The target was a bacterial DUF427 domain-containing protein, with the sequence: MKAIIDGVVIAQANESDLVRIEGNWYFPPASVKAEYLTKSPTAYTCSWKGACQYYTLEVNGQSYQDRAFSYDDLIPGAVERVGTDFSRYVSFWKDVSVEE

The starting design was a 94-residue minibinder, with the sequence: DKELKEFLKNLPGNIKSIKVDGKTAEIIINKNYYYTMEMLIDIVTFVFPELTDSEVEKFAEALVKAIENSDKKEEVTVTVGDYTIKVIFKDANQ

A model of the two together, with the target as the first chain:
Amino acid sequence: MKAIIDGVVIAQANESDLVRIEGNWYFPPASVKAEYLTKSPTAYTCSWKGACQYYTLEVNGQSYQDRAFSYDDLIPGAVERVGTDFSRYVSFWKDVSVEE
Amino acid sequence: DKELKEFLKNLPGNIKSIKVDGKTAEIIINKNYYYTMEMLIDIVTFVFPELTDSEVEKFAEALVKAIENSDKKEEVTVTVGDYTIKVIFKDANQ
Repeated sequence: MKAIIDGVVIAQANESDLVRIEGNWYFPPASVKAEYLTKSPTAYTCSWKGACQYYTLEVNGQSYQDRAFSYDDLIPGAVERVGTDFSRYVSFWKDVSVEE
Repeated sequence: DKELKEFLKNLPGNIKSIKVDGKTAEIIINKNYYYTMEMLIDIVTFVFPELTDSEVEKFAEALVKAIENSDKKEEVTVTVGDYTIKVIFKDANQ
């Protein structure tokens, strides 16, 4: 599984190492190329996952605001609901495609 | 009412109102703010708690596309199965 934006692979892992939550693929932190990610001040708190950390992607000299996100400090019940600890896993949306 | 106010504290302060009537919801948003997939998933889950995760995902994806494709001059309506969400855009300074 590869996360791709503007022709650049920014994360890659085996499907068995990913977690799928509400239709989003979550990549293990080690599988994400952190040099493309800059923490965003965008604030959002999910009612069952907890505080969402957004990241802006900097790729090929362009900024893609809030195209990546993670939940670094899961609230009680989140792990039980999903069946695995996905804390700090990174997911992507919009301009980022996830492909085999 | 009280649950709605508590829910809105977890979102950016740019949602002006949410009304739910059965399988139909009306959401008034600030047209100059954007919403992420995660925010829309949370909104759909709140207004239609009986939907499965797959149905919520489909709804939120349709909402993202409808909002992005809109010139935001007219309301947009998204229907998935028997459920409908109408999004009404208001100016930032209202």

The site on the target combined the strand residues N24, Y54, R67 and F69 with the loop residues E22, G23, T42 to C46, Q65, D66, Y71, W93 and K94. All structures and binding outcomes described here were predicted computationally, and none was measured. Each step altered the parent, meaning the best design so far, and was judged against it. The starting design could not be placed reliably on the target, so its residues had no assignable contacts.

## Step 1: position 34

The change was Y to E at position 34, in a binder loop. Where it was made, predicted affinity slipped. The variant also lacked a reliable placement, so no contacts explained the loss.

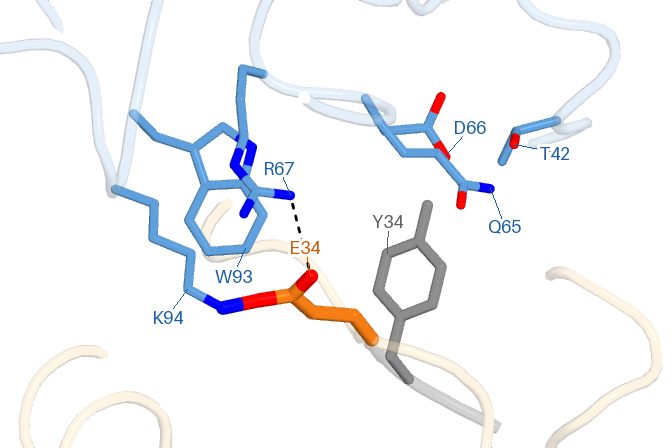
Y to E at position 34, with the old side chain in gray, the new in orange, and target residues including R67, W93 and K94 in blue. Each close-up shows one of several predicted models, with close polar atoms joined by dashes; some don't hold up in repeat predictions, and the text doesn't count them.

## Step 2: position 41

A change of I to Q at position 41, in the binder's second helix, was predicted to be neutral for binding. Q41 only grazed target E22 and N24, perhaps too lightly to matter, and the parent was retained.

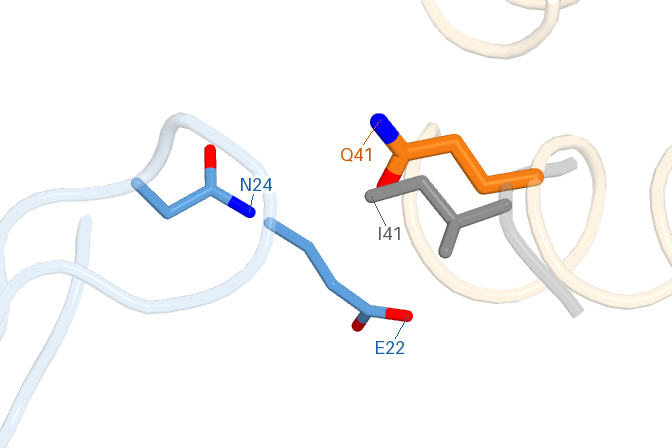
I to Q at position 41, beside target E22 and N24.

## Step 3: position 42

In the same helix, D to V at position 42 replaced an acid with a branched hydrophobic group. This probably left the binder holding less tightly, by the prediction. No dependable pose emerged to show why.

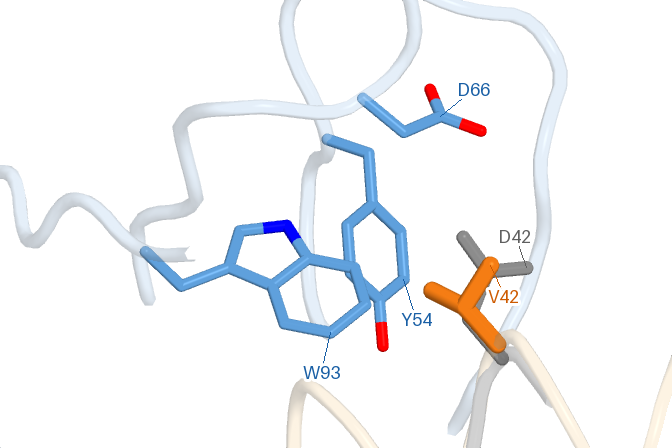
D to V at position 42, with the parent overlaid on the variant's pose near target Y54, D66 and W93.

## Step 4: position 42

The next variant carried a longer hydrophobic side chain, through D to L at position 42. Its computed verdict was weaker binding. Its placement was uncertain, although the valine and leucine results together suggested a preference for a polar residue here.

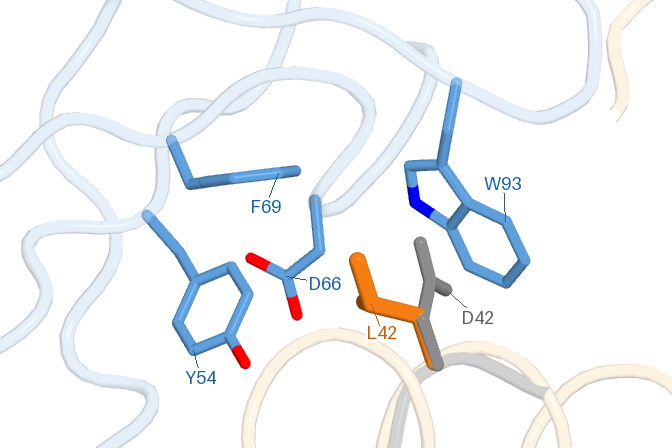
D to L at position 42, with the parent overlaid on the variant's pose near target Y54, F69 and W93.

## Step 5: positions 11, 34 and 42

This step combined L to V at position 11, in the first helix, with Y to Q at position 34 and D to Q at position 42. With these changes, modelled affinity fell. The pose remained unresolved, and no single change could be blamed.

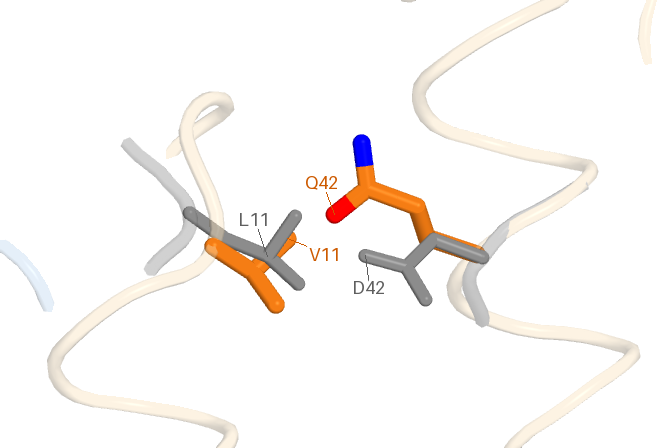
D to Q at position 42 and L to V at position 11, with the parent overlaid on the variant's pose.

## Step 6: positions 38, 42 and 68

E to P at position 38 and D to M at position 42, both in the second helix, accompanied E to L at position 68 in the third. The set was predicted to be detrimental to binding. No trustworthy complex was available to separate their effects.

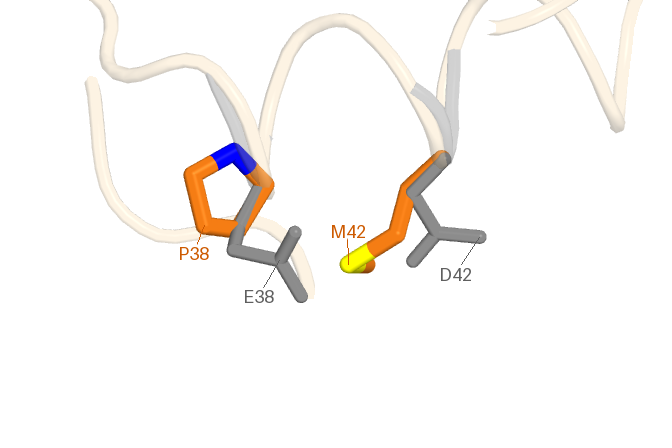
E to P at position 38 and D to M at position 42, with the parent overlaid on the variant's pose.

## Step 7: positions 12, 36 and 38

Two loop changes, P to R at position 12 and T to N at position 36, were made with E to Q at position 38. Together they were expected to leave the binder less tightly bound. Again, no settled pose offered an explanation.

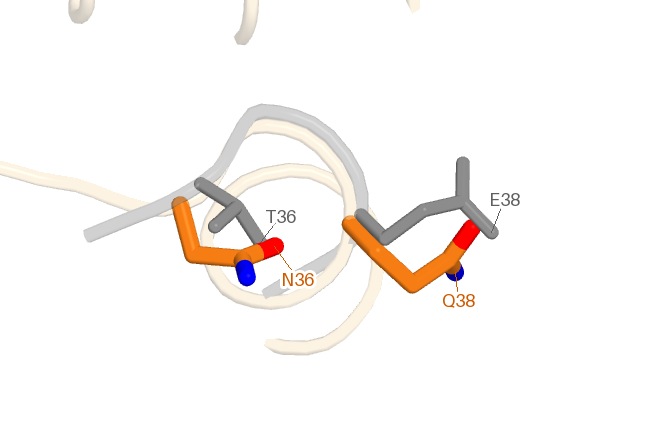
E to Q at position 38 and T to N at position 36, with the parent overlaid on the variant's pose.

## Step 8: position 10

N to F at position 10 put an aromatic ring on the first helix. This variant was computed to bind about as well as the parent. Its placement stayed uncertain, and the starting design remained the parent.

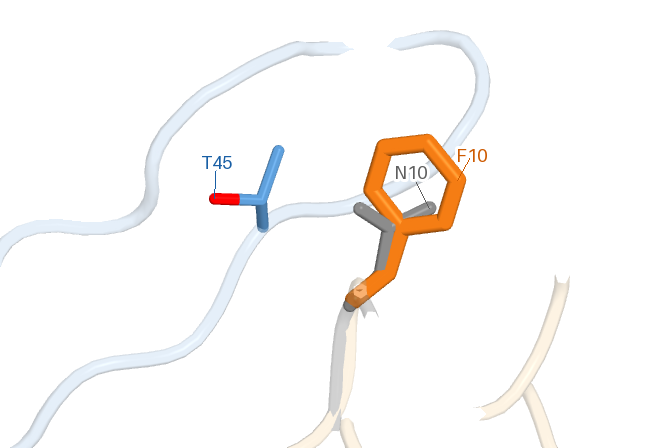
N to F at position 10, beside target T45.

## Step 9: positions 12, 34 and 41

This step joined P to G at position 12, Y to E at position 34 and I to Q at position 41. Where all three were made, predicted affinity climbed, and the variant became the parent.

The binder now took a defined pose. Its E34 formed salt bridges with target R67 and K94, while G12 brushed target A43 and Q41 lay lightly against target E22 and N24. An acid suits that basic patch, yet E34 alone had been unfavorable and Q41 alone neutral. Glycine may have freed the backbone so that the others could engage, but it was never tested alone, and the credit belonged to the combination.

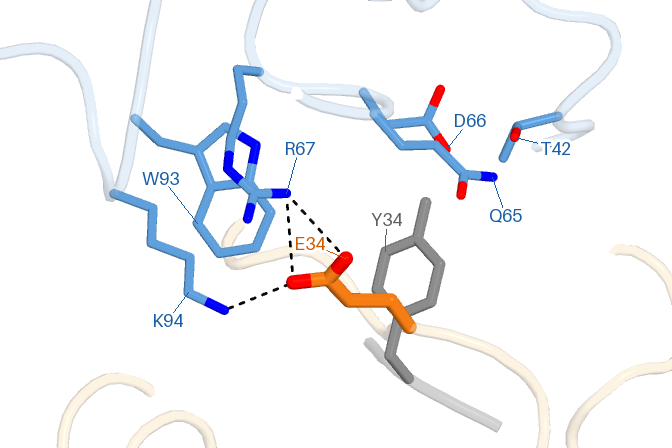
Y to E at position 34, among target residues including R67, W93 and K94.

## Step 10: position 10

N to W at position 10 replaced a residue that rested against target T45 and shared a backbone hydrogen bond with it. The change was predicted to be strongly detrimental, and the defined pose was lost. A bulky ring may have prevented the close approach of the backbones. Phenylalanine had been tolerated here, but in a design with no settled pose to lose.

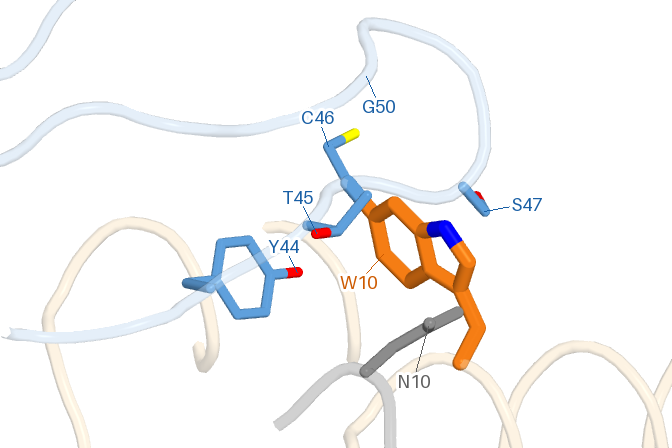
N to W at position 10, near target Y44, T45 and C46.

## Step 11: positions 35, 36 and 38

The changes were Y to P at position 35, T to N at position 36 and E to P at position 38. In the parent, Y35 grazed target W93, and T36 lay against target Y54 and W93, hydrogen bonding to Y54. E38 hydrogen bonded to target N24 and Y71, paired with K49 and touched Y44 and F69, but sat near the target's acidic E22. The modelled binder probably held just as tightly, and the parent was kept.

P35 and N36 preserved the earlier contacts, P38 nestled against target Y44, Y54 and F69, and Q41 gained a hydrogen bond to target N24. However, E34 lost its bridge to target R67, M39 left target Y54, and D42 approached the like charge of target E22. Gains and losses may have cancelled.

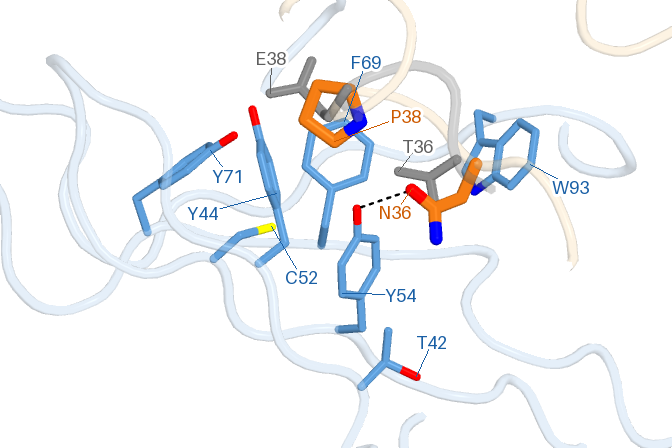
E to P at position 38 and T to N at position 36, with target Y44, Y54, F69 and W93.

## Step 12: position 42

D to L at position 42 was repeated in the current parent, where D42 lay against target Y44 and hydrogen bonded to it. This variant was predicted to bind far worse, and could no longer be placed reliably. Leucine's side chain cannot form that bond, a plausible cause consistent with the earlier losses at this position.

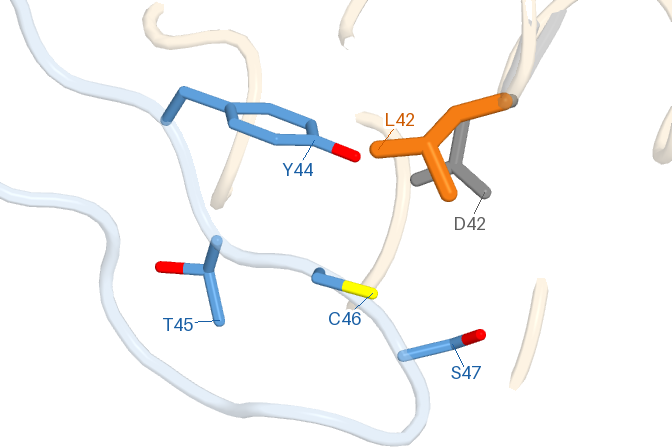
D to L at position 42, with the variant overlaid on the parent's pose near target Y44, T45 and C46.

## Step 13: position 11

L to K at position 11 altered a side chain that leaned on target Y44. With this change, computed affinity dropped sharply and the pose became uncertain. Lysine likely brought a charge where the tyrosine ring favored a hydrophobic neighbor.

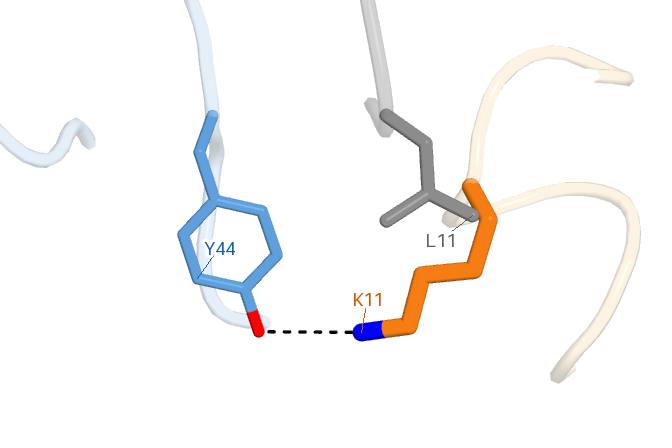
L to K at position 11, beside target Y44.

## Step 14: position 38

E to P at position 38 was now made alone. The glutamate had polar links to target N24, K49 and Y71, touched Y44 and F69, and lay close to E22. The change was predicted to benefit binding and was carried forward.

P38 kept a backbone hydrogen bond to target Y44 and contact with F69. Elsewhere, E34 settled against target W93, Q41 hydrogen bonded to target N24, and E57 reached target G23. Relief of charge repulsion, with a rigid ring suited to the start of a helix and to aromatic neighbors, may have outweighed the lost polar links. In steps 6 and 11, the other sequence differences presumably masked this benefit.

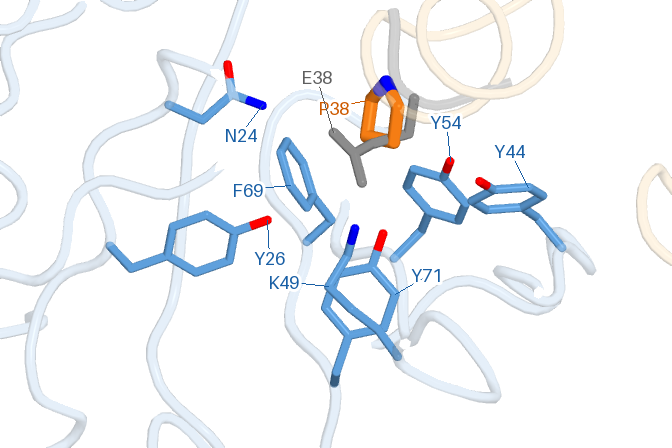
E to P at position 38, with target N24, Y44, K49, F69 and Y71.

## Step 15: positions 37, 38 and 42

This step made M to I at position 37, P to A at position 38 and D to L at position 42. M37 had touched target W93, P38 had met target Y44 and F69, and D42 had bonded to target Y44. The set was expected to leave the binder much less tightly bound, and no reliable pose survived. Leucine at 42 might have sufficed, given step 12, but the other changes were not isolated.

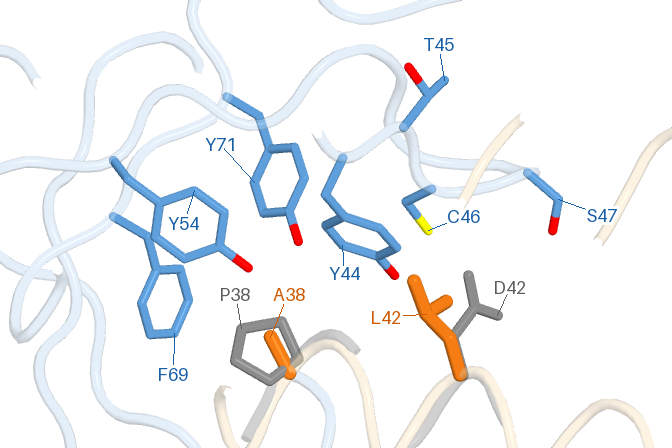
P to A at position 38 and D to L at position 42, with the variant overlaid on the parent's pose near target Y44, Y54 and F69.

## Step 16: positions 10, 41 and 53

N to Q at position 10 came with Q to E at position 41 and D to G at position 53. N10 had contacted target T45, Q41 had hydrogen bonded to target N24 and the E22 backbone, and D53, in the third helix, had touched target E22 despite their like charges. The computed result was far weaker binding, without a defined pose. E41 would lose a hydrogen bond donor and add an acid near target E22, though its share of the loss was unknown.

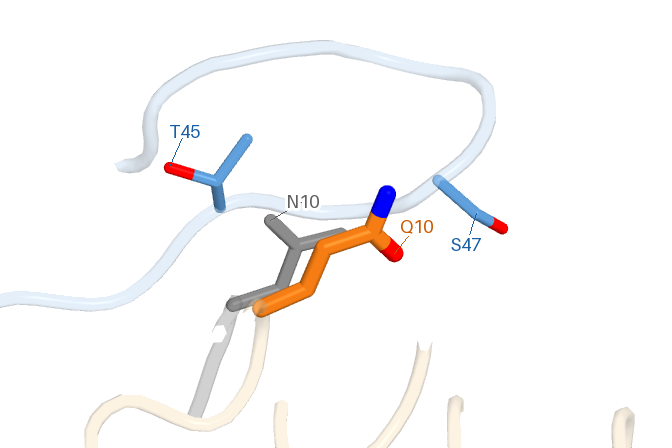
N to Q at position 10, near target T45 and S47.

## Step 17: position 39

M to V at position 39 shortened a second-helix side chain that spanned target Y44 and Y54. Where it was made, predicted affinity declined. V39 reached only Y44, and E34 lost contact with target W93. A new hydrogen bond from D53 to the backbone of target E22 apparently did not make up for methionine's reach.

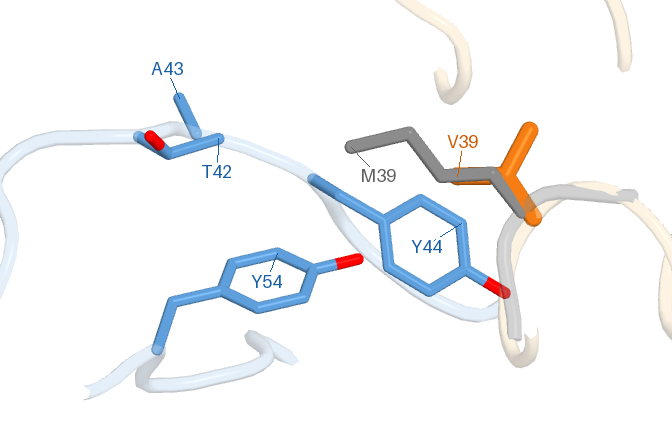
M to V at position 39, with target Y44 and Y54.

## Step 18: position 57

E to Y at position 57 changed a third-helix residue lying against target G23. It was predicted to be strongly beneficial, and the variant became the parent. Y57 touched the same glycine, so the contacts alone did not explain the gain. A flat ring may cover the exposed backbone at glycine better, while also removing an acid from the vicinity of target E22.

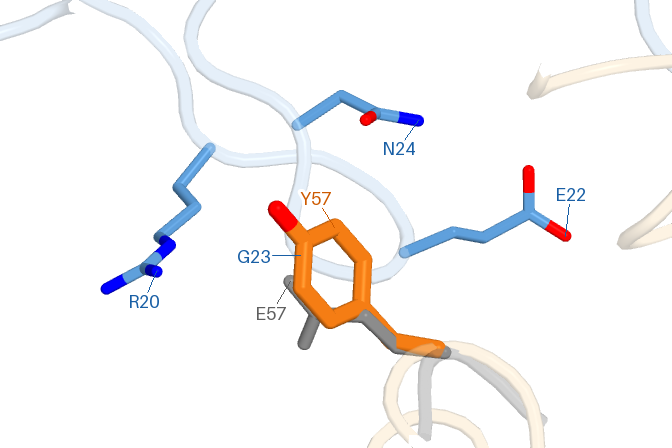
E to Y at position 57, with target R20, E22, G23 and N24.

## Step 19: position 36

T to H at position 36 replaced the loop residue that hydrogen bonded to target Y54 and rested on Y54 and W93. In the prediction, this left the binder holding far less tightly, and the parent stood.

H36 still touched both rings, but its hydrogen bond went to target D66, and D42 moved near the like-charged target E22. The bond to Y54 may therefore have mattered, since the smaller asparagine had preserved it within the neutral combination of step 11.

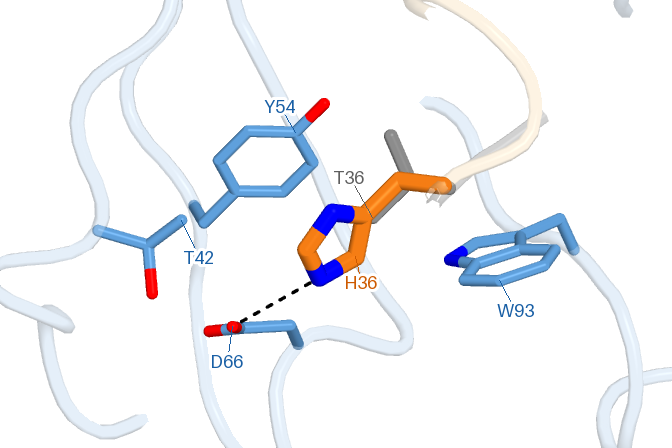
T to H at position 36, with target Y54, D66 and W93.

## The resulting design

The best design was that of step 18, predicted to bind far better than the start and with a confidently modelled interface. It carried P to G at position 12, Y to E at position 34, E to P at position 38, I to Q at position 41 and E to Y at position 57.

Its sequence was: DKELKEFLKNLGGNIKSIKVDGKTAEIIINKNYEYTMPMLQDIVTFVFPELTDSEVYKFAEALVKAIENSDKKEEVTVTVGDYTIKVIFKDANQ

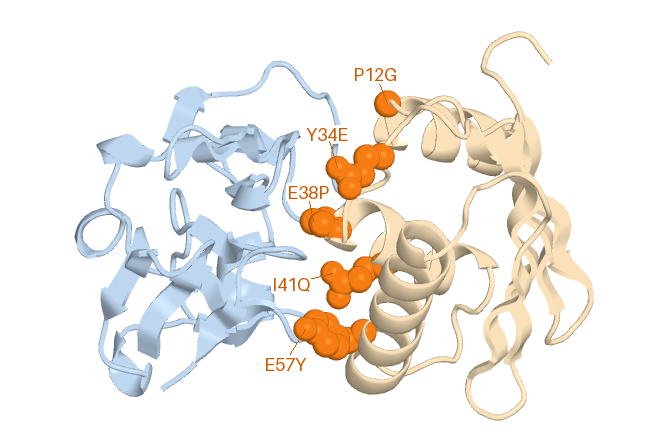
The whole complex, with the target in pale blue, the binder in pale orange, and side chains differing from the start as orange spheres.

The predictions favored a binder that covered the target's aromatic residues with nonpolar side chains: L11 on target Y44, a compact P38 on Y44 and F69, and a long M39 across Y44 and Y54. Binder M37 and V64 lay on target W93, and E68 on target K94, although none of these was varied alone.

Around this core, they favored small polar residues, with N10 against the backbone of target T45, T36 bonding to target Y54 and D42 to target Y44. An acid at 34 facing target R67 and K94, and an amide at 41 facing target E22 and N24, were favored in combination with glycine at 12. Tyrosine at 57, over target G23, gave the largest predicted gain of any single change.

The predictions disfavored a bulky tryptophan at 10, a charge at 11, histidine at 36, a short branched residue at 39 and hydrophobic replacements at 42. More tentatively, they argued against placing further negative charge near target E22.